# Minibinder substitutions at the YybR interface

The starting design is a helical minibinder of 78 residues that has no well-defined position on its target, the putative bacterial HTH-type transcriptional regulator YybR. All structures and binding outcomes here are computed, and none comes from an assay.

Target sequence: MKTAKEGMISSDRHVEVTTPMAEDTVTAMNDGVDEWVANDFAGSCPVRDVLDRIGDKWSVLVILRLGRRTERFRQLLRAVDGISQRMLTVTLRGLERDGLVHREVQPTSPPTVEYSLTPLGQSLLSHITGLATWAVAQEADIKSARQDYDNKHDQA

Starting binder sequence: SAREEFERRLFRLLRRNASPEIYDRLIDEMESSGVFSPSETADDFDDFFMATNDPEYLAVFFALDDDDKDELVELLDD

A model of the two together, with the target as the first chain:
């Protein structure tokens, strides 16, 4: 992929992700993403960082839960089915490091710790919610397409 | 009482999973922080470790079996 001009057309056949935005914002975002694609996804890029975060199952589930209210550690542990205490700790640290989650230590005796979404985390949540809604709406069609593929390739 | 049983099981689990020096320090800090007070809940136990954020204490916390921690929590839940 030496340039993005021709490659962008072929990569759009299976995944179409568009969001209506103000014309100035769309142009600025397209320039950055187009350049990244044109460079064969090379280099440090905020798009890759966000994709890594939303590709982490536990990070997404924690963000979704915190979108409803502020939670304490064990409240999150109970809410996110199947997460271990170690994995929840690692997940929360990563979200805090990325500026998506705020960790507040209350001056109580004993101390309590509360986790909430930052404004940046709330902004990301809106996009995660859109993706989650799409996944739920398309589940039957995806399952049907998978079945059709498996039927065509079952030559045992 | 349920509280005395909670403390007995907790001390046993911490003793099994921490060096004697870490165990003594951890118990002292938990006592002084109020974790053993009669008004404590299961959430307060976890929050002690999350608030102190001490790597030696967190190593003990993660070494405890999740089932053991859930059993302790049940002794304090209403």
């Amino acid at each position: 992929m030496k340039t993005a001009k021709e490659g962008m057309i072929s990569s759009d056949r299976h995944v179409e992700v568009t969001t209506p935005m103000a014309e100035d914002t769309v142009t600025a975002m397209n320039d950055g993403v187009d350049e990244w694609v044109a460079n064969d996804f090379a280099g440090s890029c905020p798009v890759r960082d966000v994709l890594d975060r939303i590709g982490d199952k536990w990070s997404v589930l924690v963000i979704l839960r915190l979108g409803r209210r502020t939670e304490r550690f064990r409240q999150l542990l109970r809410a996110v089915d199947g997460i271990s205490q170690r994995m929840l700790t690692v997940t929360l640290r990563g979200l805090e490091r990325d500026g998506l989650v705020h960790r507040e230590v209350q001056p109580t005796s004993p101390p309590t710790v509360e986790y909430s979404l930052t404004p940046l985390g709330q902004s990301l949540l809106s996009h995660i919610t859109g993706l989650a809604t799409w996944a739920v709406a398309q589940e039957a069609d995806i399952k049907s397409a998978r079945q059709d593929y498996d039927n065509k390739h079952d030559q045992a | 009482s349920a509280r005395e049983e909670f403390e007995r099981r907790l001390f046993r689990l911490l003793r099994r999973n921490a060096s004697p020096e870490i165990y003594d320090r951890l118990i002292d800090e938990m006592e002084s922080s109020g974790v053993f007070s009669p008004s404590e809940t299961a959430d307060d136990f976890d929050d002690f470790f999350m608030a102190t954020n001490d790597p030696e204490y967190l190593a003990v916390f993660f070494a405890l079996d999740d089932d053991d921690k859930d059993e302790l929590v049940e002794l304090l839940d209403d």

Each variant is made from and compared with the current lead, the best design so far, which at first is the starting design.

## Binder helices 3 to 5 and the loop after helix 2

G34L with F62N ranks worse than the starting design. Leucine replaces a flexible glycine in the loop after helix 2, and a small amide replaces an aromatic ring in helix 4. Neither design docks reliably, so contacts cannot explain the difference.

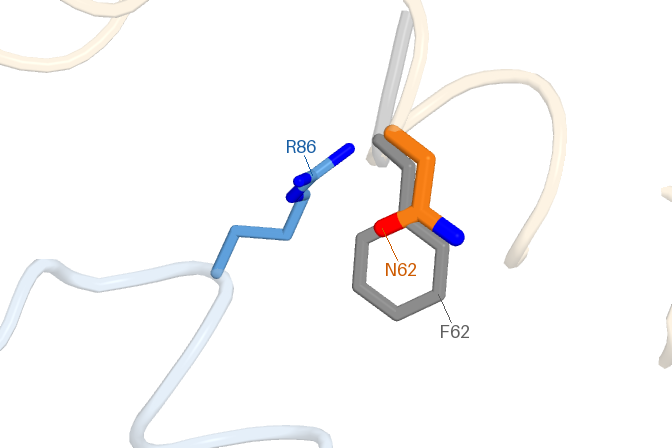
F62N near target Arg86, with the old binder overlaid on the new pose; close-ups show the old side chain in gray, the new one in orange and target residues in blue. In every panel, a dashed line is a polar contact in that particular model; the description keeps to bonds found in a majority of the models.

D44M and D47E, both in helix 3, are together predicted to impair binding. The first trades a negative charge for a hydrophobic chain, and the second lengthens an acidic side chain by one carbon. The binder's placement remains uncertain.

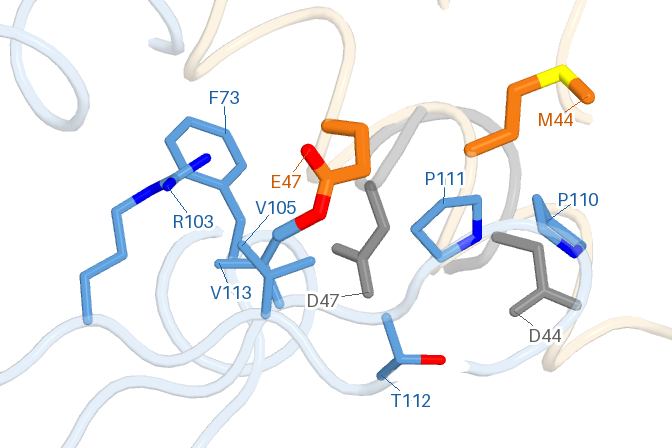
D47E and D44M with target Phe73, Arg103, Val105 and Pro110 through Val113.

A variant carrying A51R and D66L comes out behind in the prediction. It adds a long basic side chain to helix 3 and removes an acid from helix 5, making the binder less negative without giving it a definite site.

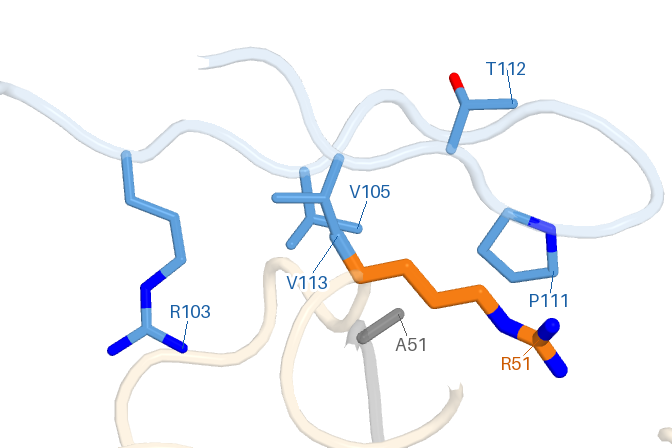
A51R with target Arg103, Val105, Pro111, Thr112 and Val113.

G34W plus F61L is expected to reduce affinity. The loop gains a bulky indole, while helix 4 loses a ring but stays hydrophobic at that position. There is again no dependable model of the complex to interpret.

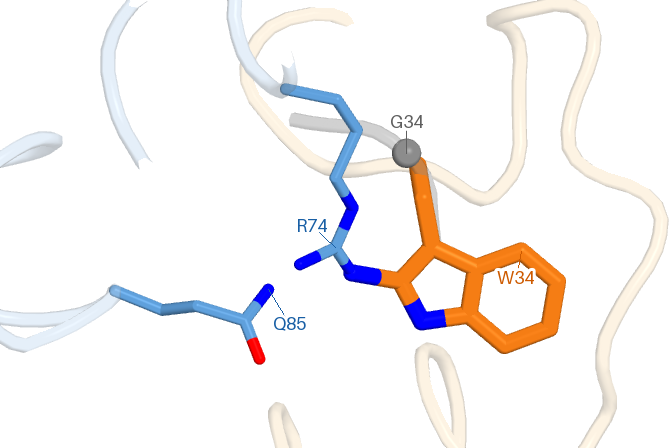
G34W with target Arg74 and Gln85, the old binder overlaid on the new pose.

With D46S and F61Q, the design is expected to be a weaker binder. Neutral polar side chains replace an acid in helix 3 and a phenylalanine in helix 4. The binding mode stays unresolved, and either substitution could be responsible.

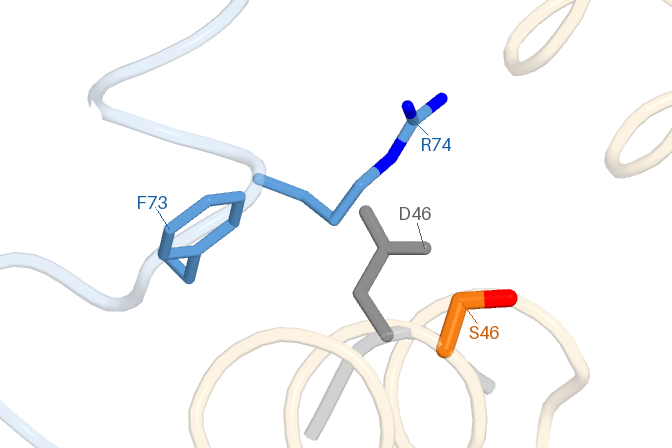
D46S with target Phe73 and Arg74.

Combining F61N with D70Y, in helix 5, ranks worse and yields no clear placement. Every variant that removes binder Phe61 has fallen behind, which suggests that the ring is useful, although each also carries another substitution.

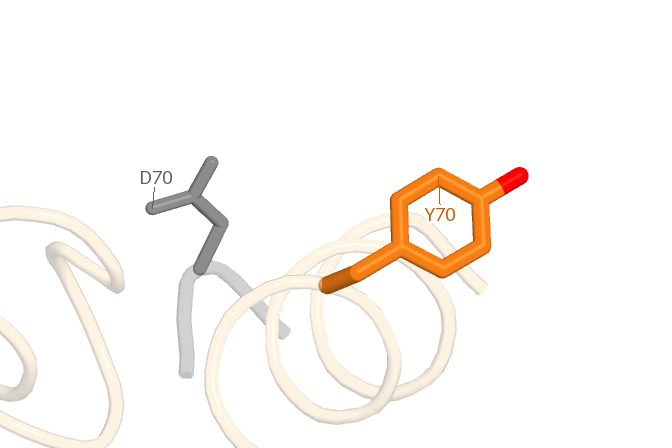
D70Y, the old binder overlaid on the new pose, with no target residue near enough to draw.

## Helix 3 and the region where helices 4 and 5 meet

F62Y together with K69D is predicted to impair binding. One adds a hydroxyl to a ring in helix 4, and the other reverses a charge in helix 5. With the docking still uncertain, the cause is unknown.

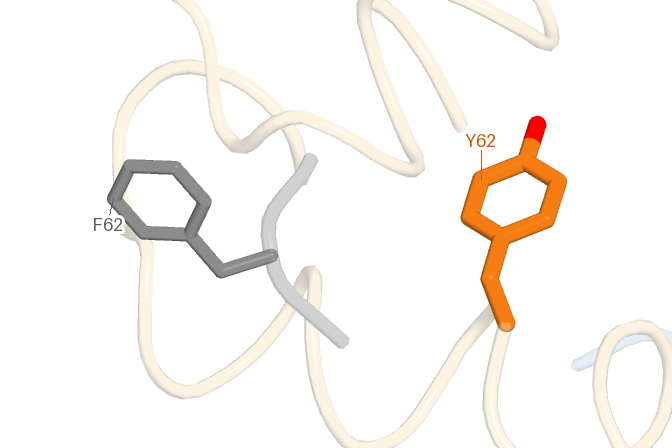
F62Y, the old binder overlaid on the new pose, with no target residue in drawing range.

M50Q, in helix 3, ranks far better and becomes the current lead. Where the methionine design has no settled position, this one docks in a defined way. Binder Gln50 lies against target Phe73 and Val113 and hydrogen bonds to target Thr89 and Tyr115, while its backbone bonds to target Arg93 and Arg103. Glutamine is about as long as methionine, but ends in an amide that both donates and accepts hydrogen bonds. It probably suits this site because it can fit between hydrophobic groups while also satisfying the hydroxyls beside them.

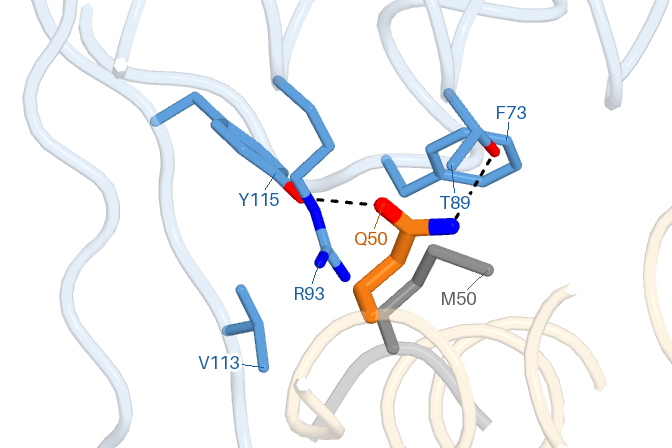
M50Q with target Phe73, Thr89, Arg93, Val113 and Tyr115.

D47I with D65T comes out far behind the new lead in the prediction. In the lead, binder Asp47 forms a salt bridge with target Arg72, rests on target Thr112 and Val113, and hydrogen bonds to the latter's backbone. Binder Asp65, in a loop, bonds to the backbone of target Gln85 and Arg86. The variant no longer docks reliably. Isoleucine cannot make aspartate's polar contacts and threonine lacks its charge, so either could account for the loss.

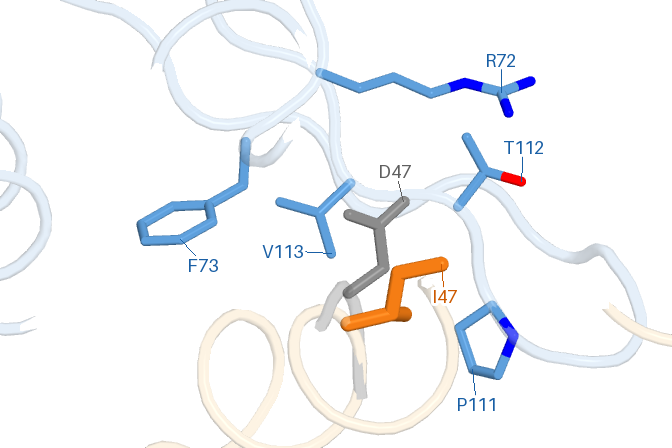
D47I with target Arg72, Phe73, Pro111, Thr112 and Val113.

The pair D44E and Q50N is expected to reduce affinity sharply. Binder Asp44 normally pairs with target Arg72 and touches target Pro110, but the variant has no stable placement. Both substitutions keep the functional group and change only its reach. Asparagine may be too short to bridge target Thr89 and Tyr115, though the longer acid may also contribute.

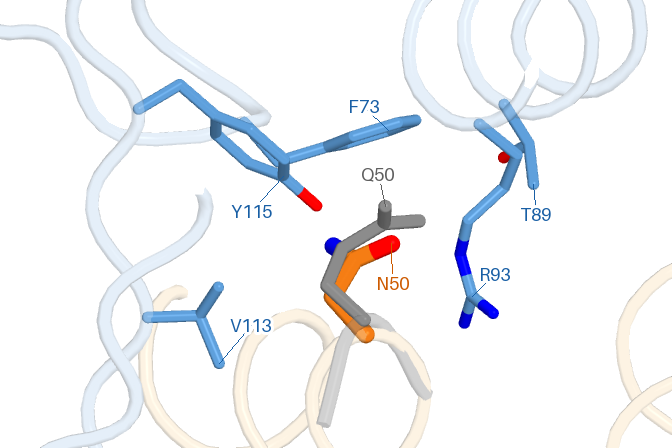
Q50N with target Phe73, Thr89, Arg93, Val113 and Tyr115.

## The end of helix 2, position 46 and the loop after helix 3

G34L on its own ranks far worse. Binder Gly34 only grazes target Ser109 and Pro110, yet with leucine the defined binding mode disappears. Lost contacts hardly explain this. The loop may need a backbone shape that favors glycine, or may lack room for a large side chain.

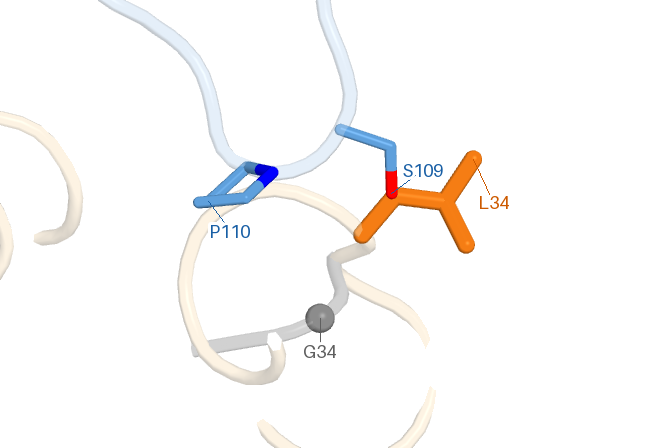
G34L with target Ser109 and Pro110, the variant overlaid on the earlier pose.

S33A with D46E ranks about level with the current lead and is not carried forward. Binder residue 33 bonds to target Ser109 through its backbone, which alanine does too. Binder Glu46 keeps the aspartate's salt bridge to target Arg74 and its contact with target Phe73, but no longer packs against the arginine. Elsewhere, binder Asp66 and Asp70 gain contacts with target Gln85 while binder Phe61 loses its backbone bond to it, among other shifts that may cancel out.

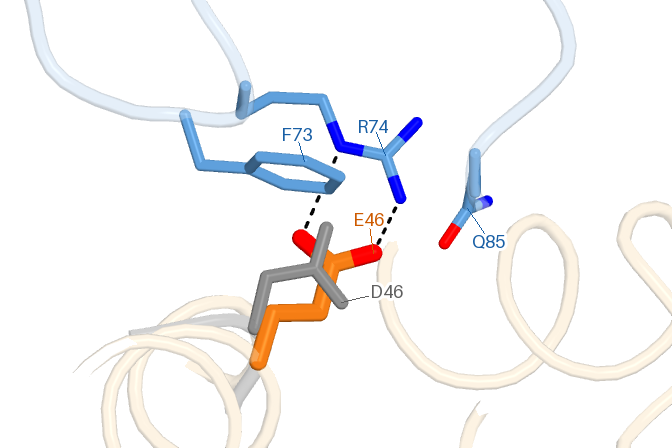
D46E with target Phe73, Arg74 and Gln85.

The S33G variant is expected to be a much weaker binder. Its position on the target becomes uncertain, even though glycine could in principle keep the backbone bond to target Ser109. Since alanine appears tolerated here, the missing hydroxyl is an unlikely cause. More plausibly, glycine loosens the end of helix 2.

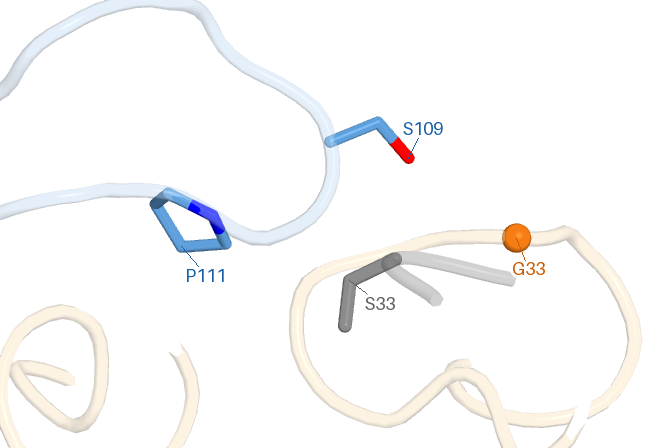
S33G with target Ser109 and Pro111, the variant overlaid on the earlier pose.

Together, D46M and T52D are predicted to impair binding severely. Methionine cannot keep the salt bridge from binder Asp46 to target Arg74, and aspartate adds a charge where the backbone of binder Thr52 bonds to target Arg93. No dependable complex remains to show which matters more.

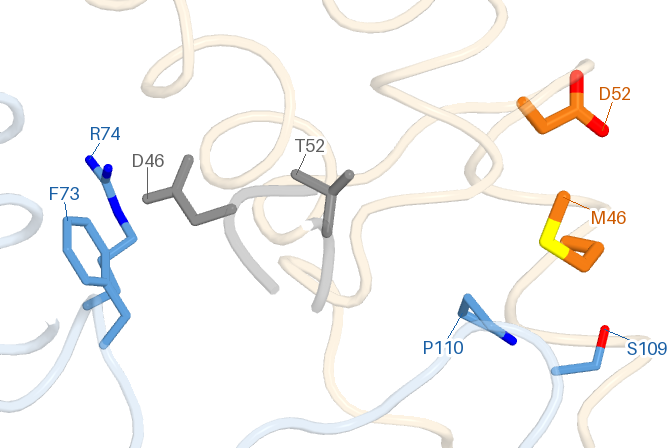
T52D and D46M with target Phe73, Arg74, Ser109 and Pro110, the variant overlaid on the earlier pose.

D46Y with N53D comes out far ahead in the prediction, and both join M50Q in the current lead. Binder Tyr46 gives up the salt bridge to target Arg74 but still lies against that residue and target Phe73, and it reaches target Gln85 with both packing and a hydrogen bond. In the loop, binder Asn53 has only a hydrogen bond to target Arg103, whereas Asp53 forms salt bridges with target Arg93 and Arg103.

The broader aromatic surface, the added charge pairing or both may explain the gain, and position 46 evidently need not be acidic. Binder Asp66 and Asp70 also engage target Gln85, although similar contacts bring no net benefit in the S33A and D46E variant.

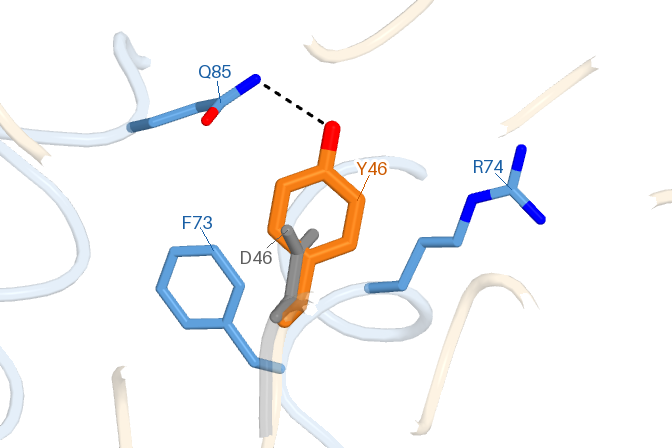
D46Y with target Phe73, Arg74 and Gln85.

## Helix 5 and the surroundings of helix 3

D66S, in helix 5, is expected to reduce affinity greatly. Binder Asp66 sits against target Gln85, bonds to that residue's backbone and also bonds to it through its own backbone. Serine makes only glancing contact. It is probably too short to replace the carboxylate, which is a good acceptor for a backbone NH.

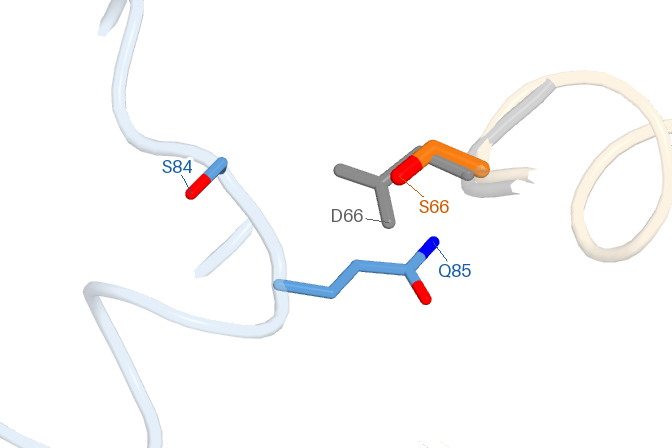
D66S with target Ser84 and Gln85.

D44E paired with T52V ranks far worse. Binder Glu44 retains the contacts with target Arg72 and Pro110, but binder Val52 loses the threonine's backbone bond to target Arg93. Binder Asp47 and Gln50 both lose their packing against target Val113, and the glutamine also loses its bond to target Tyr115. This suggests a shift of helix 3 that a new salt bridge from binder Asp43 to target Arg74 cannot offset. Either substitution could cause it.

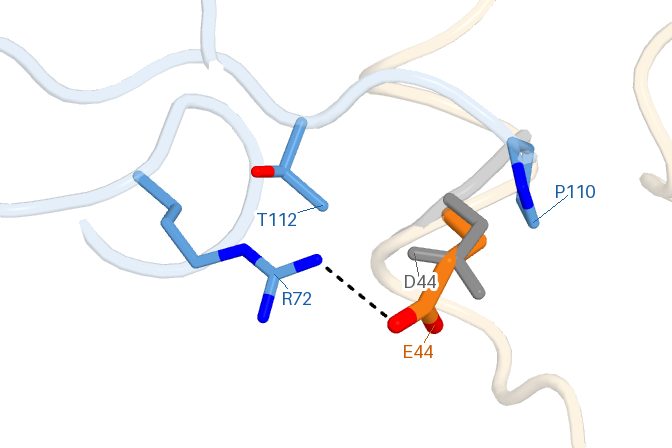
D44E with target Arg72, Pro110 and Thr112.

S39G leaves predicted binding essentially unchanged, and the current lead keeps its serine. Neither residue at this loop position makes a lasting contact with the target. The bond from the backbone of binder Asp66 to target Gln85 disappears, hinting that the aspartate's side-chain contacts are the more important ones.

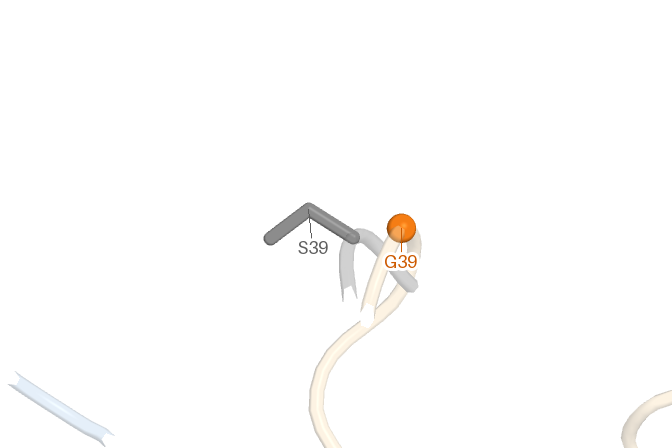
S39G, with no target residue close enough to be drawn.

A51S and F62N give what is expected to be a far weaker binder. Binder Ala51 touches target Val105 and Pro111, and serine keeps only the proline. Binder Phe62 lies on target Arg86 and Thr89, and asparagine keeps only the arginine. Binder Asp43 and Asp66 also lose contacts. Both substitutions make a nonpolar contact surface polar, a likely cost that cannot be divided between them.

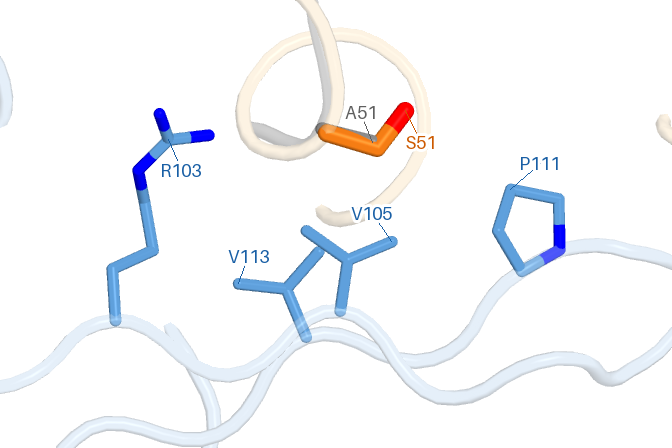
A51S with target Arg103, Val105, Pro111 and Val113.

## The interface as a whole

The best design carries M50Q, D46Y and N53D. It ranks far better than the start, and its interface is predicted with confidence.

Final binder sequence: SAREEFERRLFRLLRRNASPEIYDRLIDEMESSGVFSPSETADDFYDFFQATDDPEYLAVFFALDDDDKDELVELLDD

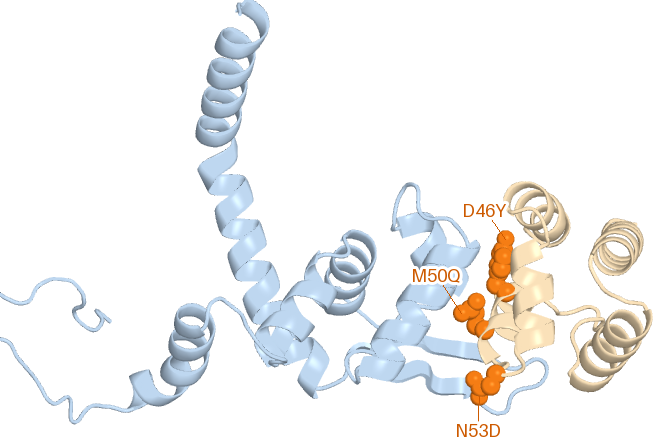
The final complex, with the target in pale blue, the binder in pale orange and side chains that differ from the start as orange spheres.

The predictions favor a binder whose helix 3 covers target Phe73 and Val113 while acids meet the surrounding arginines. The clearest preference is glutamine at binder position 50, reaching target Thr89 and Tyr115. Binder Tyr46 and Asp53 are favored as a pair, and binder Asp44 and Asp47 hold target Arg72. Binder Asp66 anchors helix 5 at target Gln85, alongside binder Lys69 and Asp70. Nonpolar packing comes from binder Ala51, Phe61 and Phe62, though the evidence for these rests on paired substitutions.

The predictions disfavor glycine at binder position 33, bulk at 34 and serine at 66. With less certainty, they also argue against shortening binder Gln50, replacing binder Asp44, Asp47, Asp65 or Thr52, and making the nonpolar contacts polar. Against this target, a side chain's reach appears to matter along with its chemistry.